A methionine, flexible and oily, sat on a target helix one turn from a tyrosine and marked the middle of this site. The target was an N-acetylmuramoyl-L-alanine amidase from Alphaproteobacteria, possibly a single domain of it, and the binder was an 85-residue miniprotein. Every structure and outcome here was computed, with nothing measured in the laboratory.

Target sequence: MQFNTSYASSNYNDRPCDITHIVLHYTDLPTAADSIAILCDVKRQVSAHYLIDYDGSIYNLVPDEKRAWHAGVSTWQGRDNVNDYSIGIEIQNKGTLVTPVEPYAIEQMNALVKLLKYLTMLHNIQPHNIIGHSDVAPGRKIDPGEHFDWHWLKEKGFGKCLI

Starting binder: GRIKKMKKEIKTLRKNLEQIKEAKKKGDKKTFNDLMWPVLNFLEVFKEEEIEEVEEVEATPEELKEFEEMEKLFEEALEIKKEDR

The methionine was target M121, and its helix also presented K114, K117, Y118, T120 and L122. The target's N-terminal M1 and Q2 bordered one end of the site, and loop residues N124, P127, G157 and F158 the other. The binder met this surface with its first two helices.

The first mutant, R2H+E9V+E48Q, was far inferior to the starting design by the score. On binder helix 1, R2 had rested against target Q2, and E9 had hydrogen-bonded to Y118 and the M1 backbone. E48, on helix 2, had only grazed K114. The mutant could not be placed reliably on the target. Valine's inability to make those hydrogen bonds was a plausible cause, though the three substitutions were not separated.

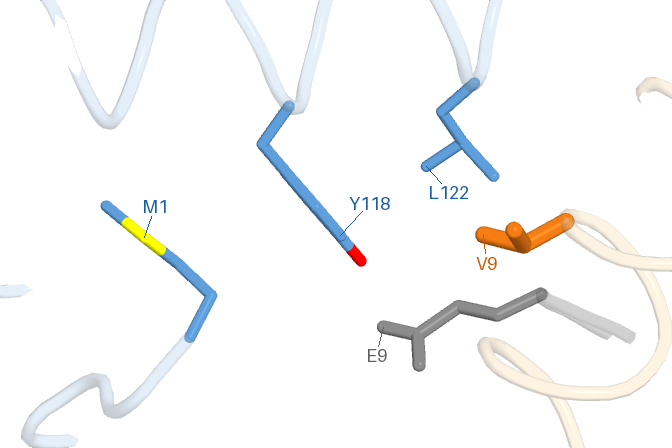
Binder substitution E9V near target M1, Y118 and L122, with the old side chain in gray, the new one in orange and target residues in blue. In every panel, a dashed line is a polar contact in that particular model; the description keeps to bonds found in a majority of the models.

Computed binding also fell steeply with K5L+V45S, whose position on the target was uncertain. Binder K5, on helix 1, had touched target F3, while V45, on helix 2, had nestled among M1, K114 and K117. Serine offers little to a methionine and the hydrocarbon stems of lysines, but K5L may have shared the blame.

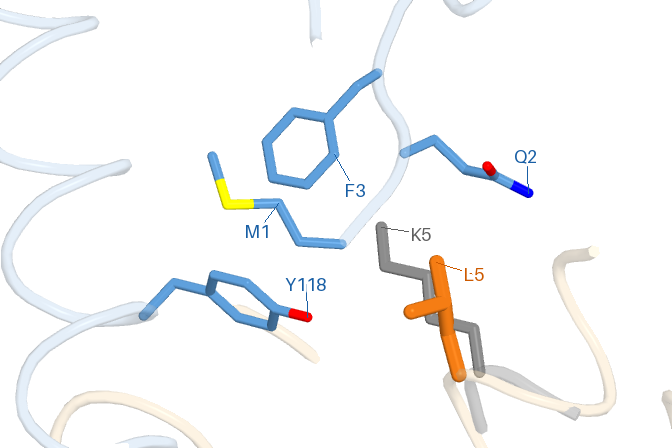
K5L, overlaid on the earlier design's pose, with target M1, Q2, F3 and Y118.

P38L+E53S was predicted to strengthen binding greatly and became the best design so far. On binder helix 2, P38 had contacted target M121, and leucine covered T120 as well. Position 53 had no lasting contact as either residue. Elsewhere, binder N16 gained a hydrogen bond to target N124, while E9 lost its bond to the M1 backbone. Leucine seemed the likelier contributor, since it adds nonpolar surface and suits a helix better than proline, but it was not tested alone.

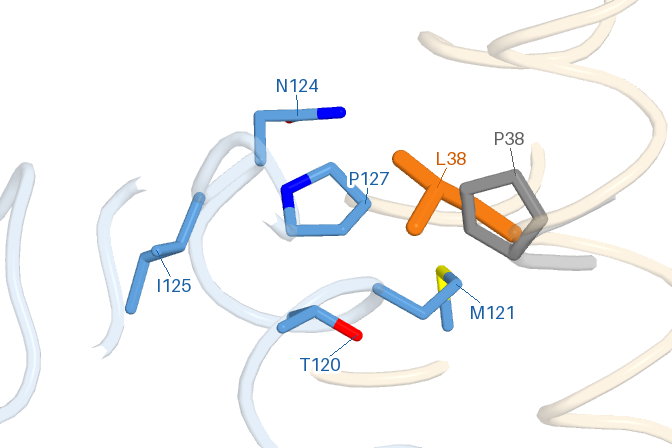
P38L beside target T120, M121, N124, I125 and P127.

Against this new design, R2K+N41V was much inferior by the score. Binder R2 had by now only brushed target Q2, whereas N41, on helix 2, had lain against K117. No dependable binding arrangement emerged. The firmer contact made position 41 the stronger suspect, although R2K could not be excluded.

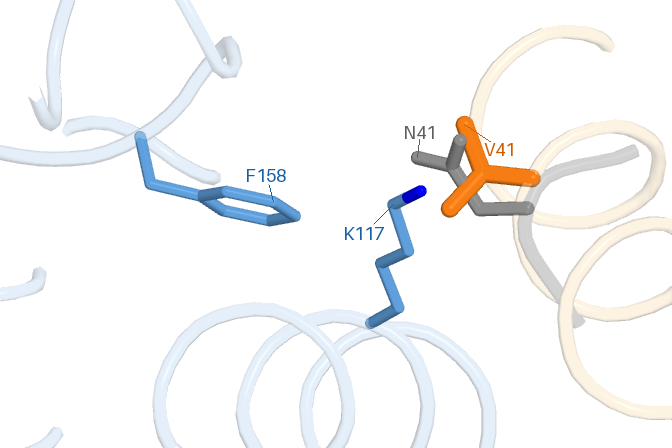
N41V with target K117 and F158.

N41K on its own sent computed binding sharply down. The binder asparagine's contact with target K117 gave way to a complex that could not be modelled with confidence. A long, positive side chain next to another lysine may have fitted poorly where a compact, neutral amide had served.

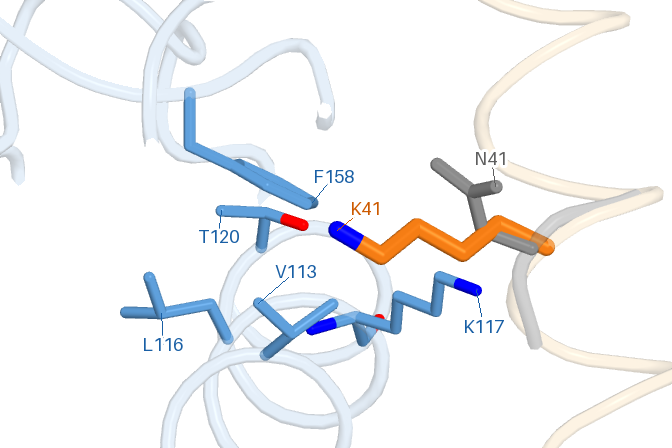
N41K, superimposed on the earlier pose, among target V113, L116, K117, T120 and F158.

The single substitution E9L was predicted to weaken binding severely. Binder E9 had both leaned on target Y118 and hydrogen-bonded to it, and with leucine the docking became unreliable. Leucine can cover an aromatic ring but cannot accept a hydrogen bond from its hydroxyl, which suggested that the glutamate's polar tip mattered.

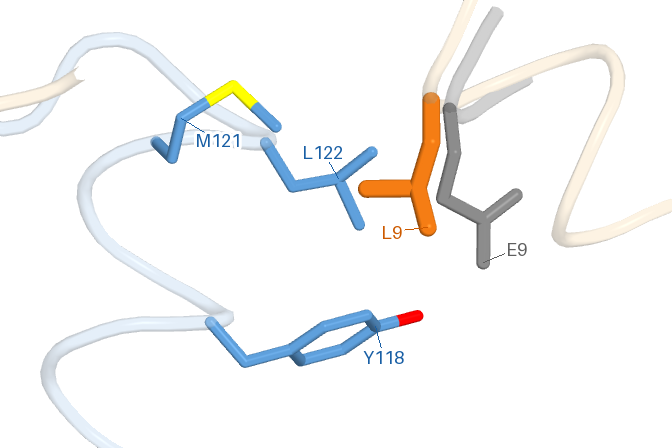
E9L next to target Y118, M121 and L122.

E9M+T12M+N41W scored far below the best design so far. It replaced the binder's partner for target Y118, the helix 1 threonine that touched M121 and L122, and the asparagine beside K117. The mutant had no well-defined placement. Lost hydrogen bonding or extra bulk could have been responsible, and no substitution could be singled out.

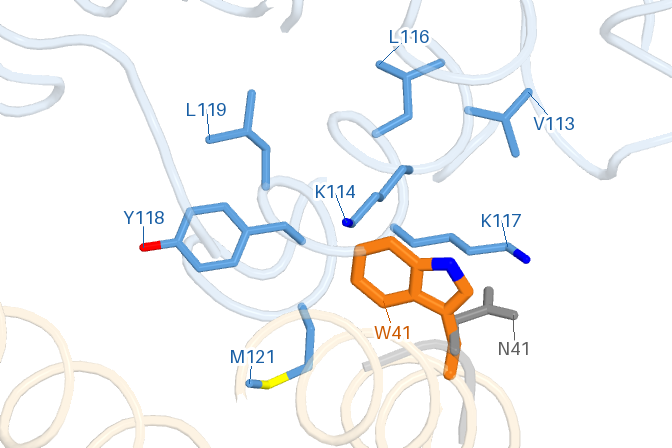
N41W, set onto the earlier pose, with target V113, K114, L116, K117, Y118, L119 and M121.

With K5E+T12A+N16H, all on binder helix 1, computed binding went up, and the three were carried forward. N16 had hydrogen-bonded to target N124. Histidine instead bonded to the backbone of M121 and lay against both M121 and N124, a role suited to a flat ring with polar nitrogens. A12 kept the threonine's contact with L122 but not with M121. E5 skimmed Y118, where K5 had no longer held a stable contact, and binder E49 gained packing against K114. Histidine offered the most visible explanation, but the gain belonged to the group.

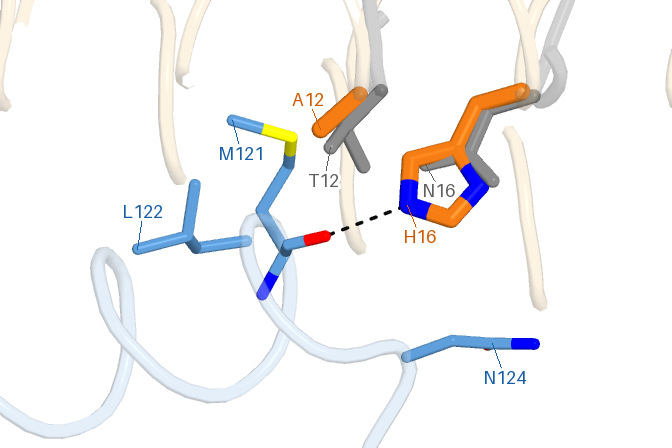
N16H and T12A facing target M121, L122 and N124.

F42I was predicted to weaken binding greatly. From binder helix 2, F42 had spanned target Y118 and M121, and the isoleucine mutant found no convincing fit. Both residues are hydrophobic, so shape probably made the difference: a short, branched side chain lacks the reach and broad face of a ring.

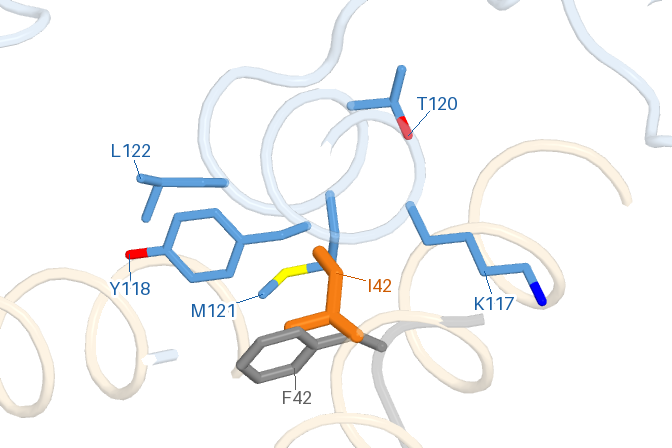
F42I, overlaid on the earlier pose, with target K117, Y118, T120, M121 and L122.

E49W left computed binding essentially unchanged and was not kept. On binder helix 2, E49 had formed a salt bridge with target K114 and a hydrogen bond to the Q2 backbone, besides touching M1. Tryptophan gave up the polar interactions and spread across M1, F3, I58, K114 and Y118. The wider nonpolar contact apparently just compensated for them.

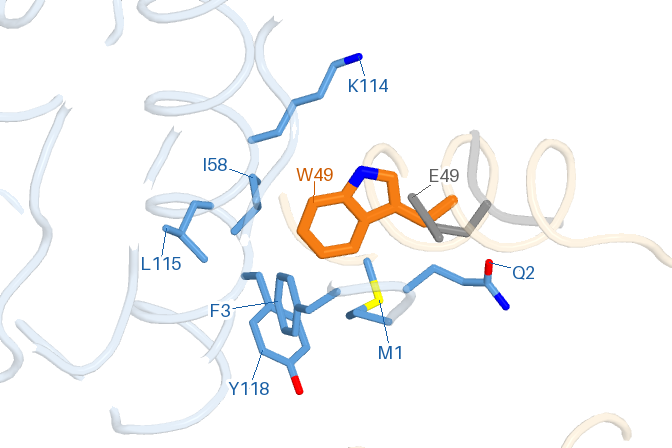
E49W among target M1, Q2, F3, I58, K114, L115 and Y118.

A12L+V39L proved far inferior by the score. Binder position 12 still touched target L122, and position 39, on helix 2, remained at the fringe of M121. Binder L13 gained contact with M121, but K8 lost a salt bridge to target E65, and E49 lost its packing against K114. The larger side chains may have shifted the helices, although these modest changes did not fully explain so large a drop.

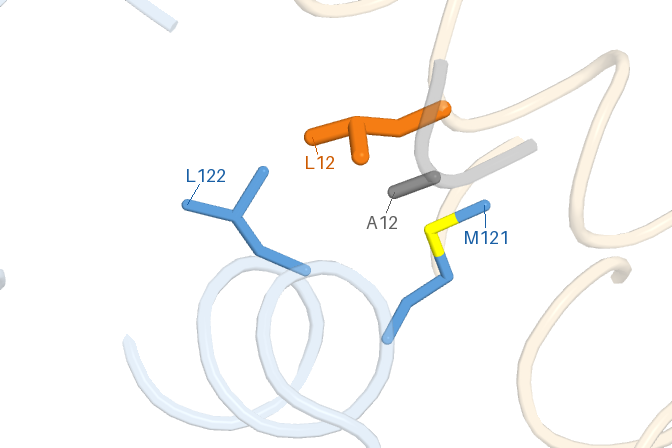
A12L beside target M121 and L122.

Computed binding dropped heavily for E9S+V45Y. In the best design so far, binder E9 was again hydrogen-bonded to both target Y118 and the M1 backbone. Serine made neither bond and only grazed Y118, M121 and L122, probably because it was too short. Y45 met the same residues as valine had, M1, K114 and K117. Although binder L13 reached M121, E49 lost its hold on M1 and Q2, and the bridge from K8 to E65 disappeared. Either substitution could have loosened this end of the interface.

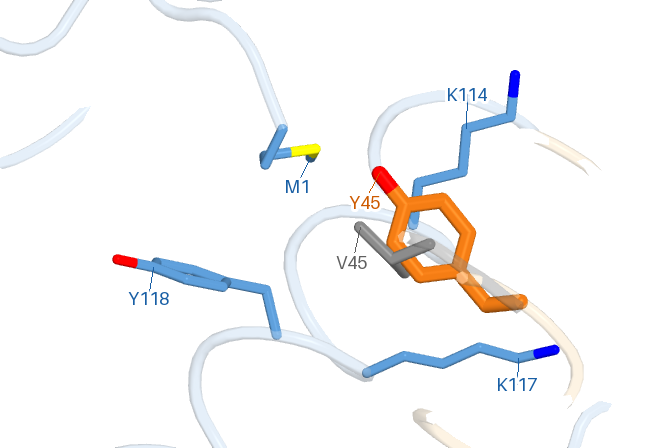
V45Y with target M1, K114, K117 and Y118.

E9S+H16Q+E44W was likewise predicted to weaken binding by a wide margin, and its placement was left in doubt. The binder gave up E9's hydrogen bonds, the histidine ring against target M121 and N124, and the salt bridge from E44, on helix 2, to K117. With polar anchors changed all along the site, their separate costs were unknown.

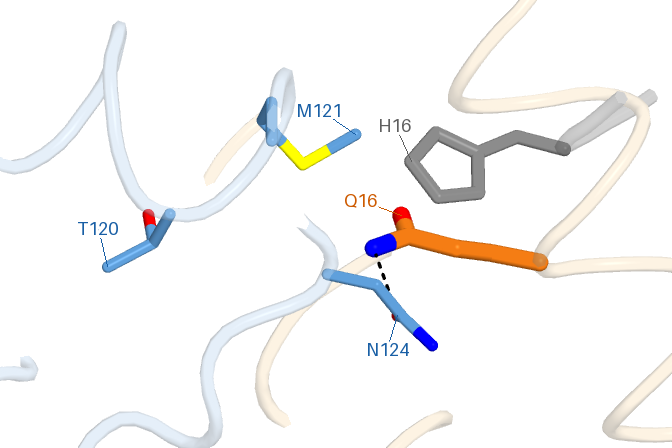
H16Q near target T120, M121 and N124.

K8R+W37F was about level by the score and was set aside. On binder helix 1, arginine traded K8's salt bridge with target E65 for glancing contacts with E65, L122 and H123. On helix 2, phenylalanine kept the tryptophan's contacts with P127 and G157 but missed F158. Binder L38 picked up P127, while E49 lost its packing and salt bridge with K114. Those salt bridges seemed dispensable here, unless the new contacts offset their loss.

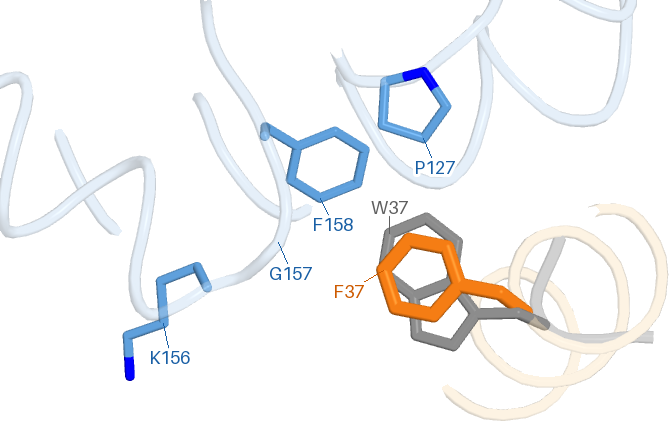
W37F against target P127, K156, G157 and F158.

L35N was superior by the score and became the best design so far. On binder helix 2, L35 had scarcely reached target N124, and asparagine made no persistent contact at all. However, binder A12 and L13 both gained contact with M121. The benefit was therefore probably indirect: replacing a nonpolar residue at the rim may have let helix 1 settle closer to the methionine.

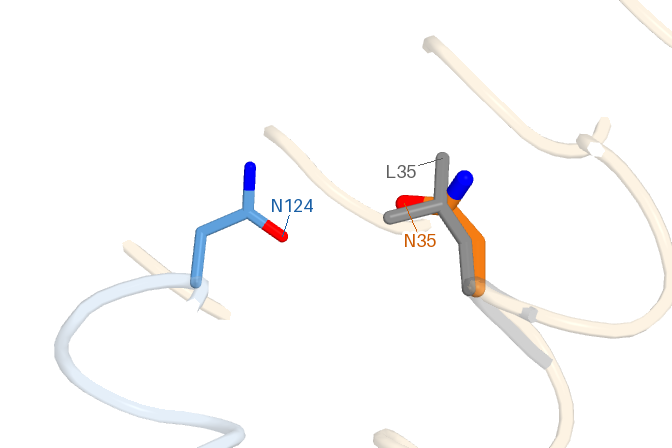
L35N with target N124.

W37F, made alone on this design, had no appreciable effect on computed binding, and tryptophan stayed. The smaller binder ring again retained target P127 and G157 and lost F158. Covering the proline and glycine appeared to be enough.

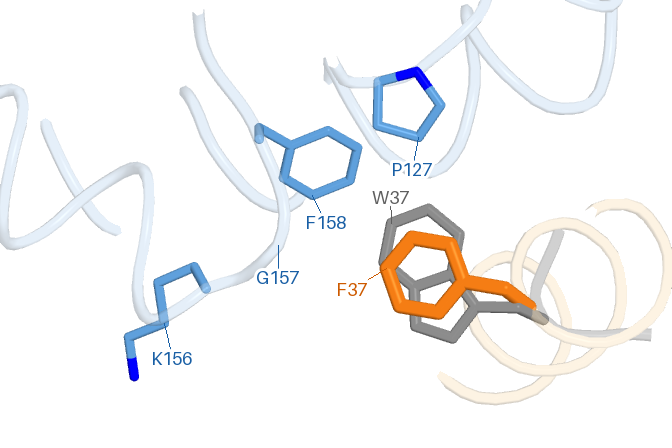
W37F alone, beside target P127, K156, G157 and F158.

The best design overall carried K5E+T12A+N16H+L35N+P38L+E53S. It was far superior to the start by the score, and its interface was predicted with confidence.

Final binder: GRIKEMKKEIKALRKHLEQIKEAKKKGDKKTFNDNMWLVLNFLEVFKEEEIESVEEVEATPEELKEFEEMEKLFEEALEIKKEDR

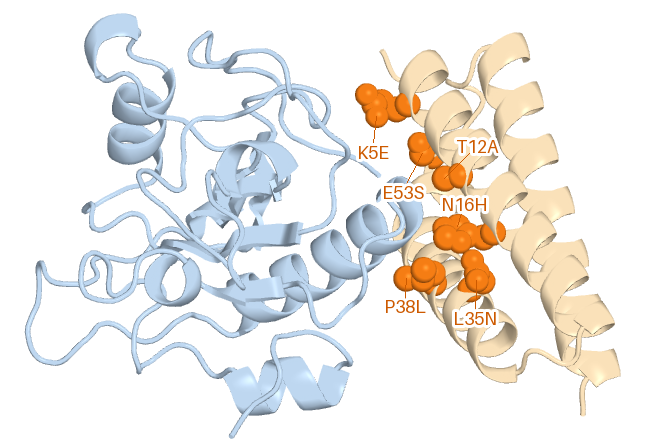
The whole final complex, with the target in pale blue, the binder in pale orange and side chains that differ from the start as orange spheres.

Taken together, the predictions favored a close fit around target M121, supplied by binder A12, L13, H16, L38 and F42. They favored an aromatic ring at 42, bridging to Y118, and glutamate at 9, hydrogen-bonded to Y118 and the M1 backbone. Single substitutions supported both choices. Leucine at 38, histidine at 16 and a small residue at 12 arrived in combinations, so their individual worth was less certain.

Along target K114 and K117, the predictions favored compact N41 and V45, flanked by acidic E44, E48 and E49, which formed salt bridges with the lysines. Only at 41 was that preference tested by a substitution that stood alone and lowered the score. The edges allowed more freedom: binder position 37 accepted tryptophan or phenylalanine over target P127 and G157, position 49 accepted glutamate or tryptophan, and position 35 did better with asparagine than leucine.

The clearest things to avoid were leucine at 9, lysine at 41 and isoleucine at 42. Every other mutant that replaced E9, N41 or V45, or enlarged residue 12, also fared much worse, though always with accompanying substitutions. The predictions favored nonpolar cover for M121 with the polar partners of Y118 and K117 left in place.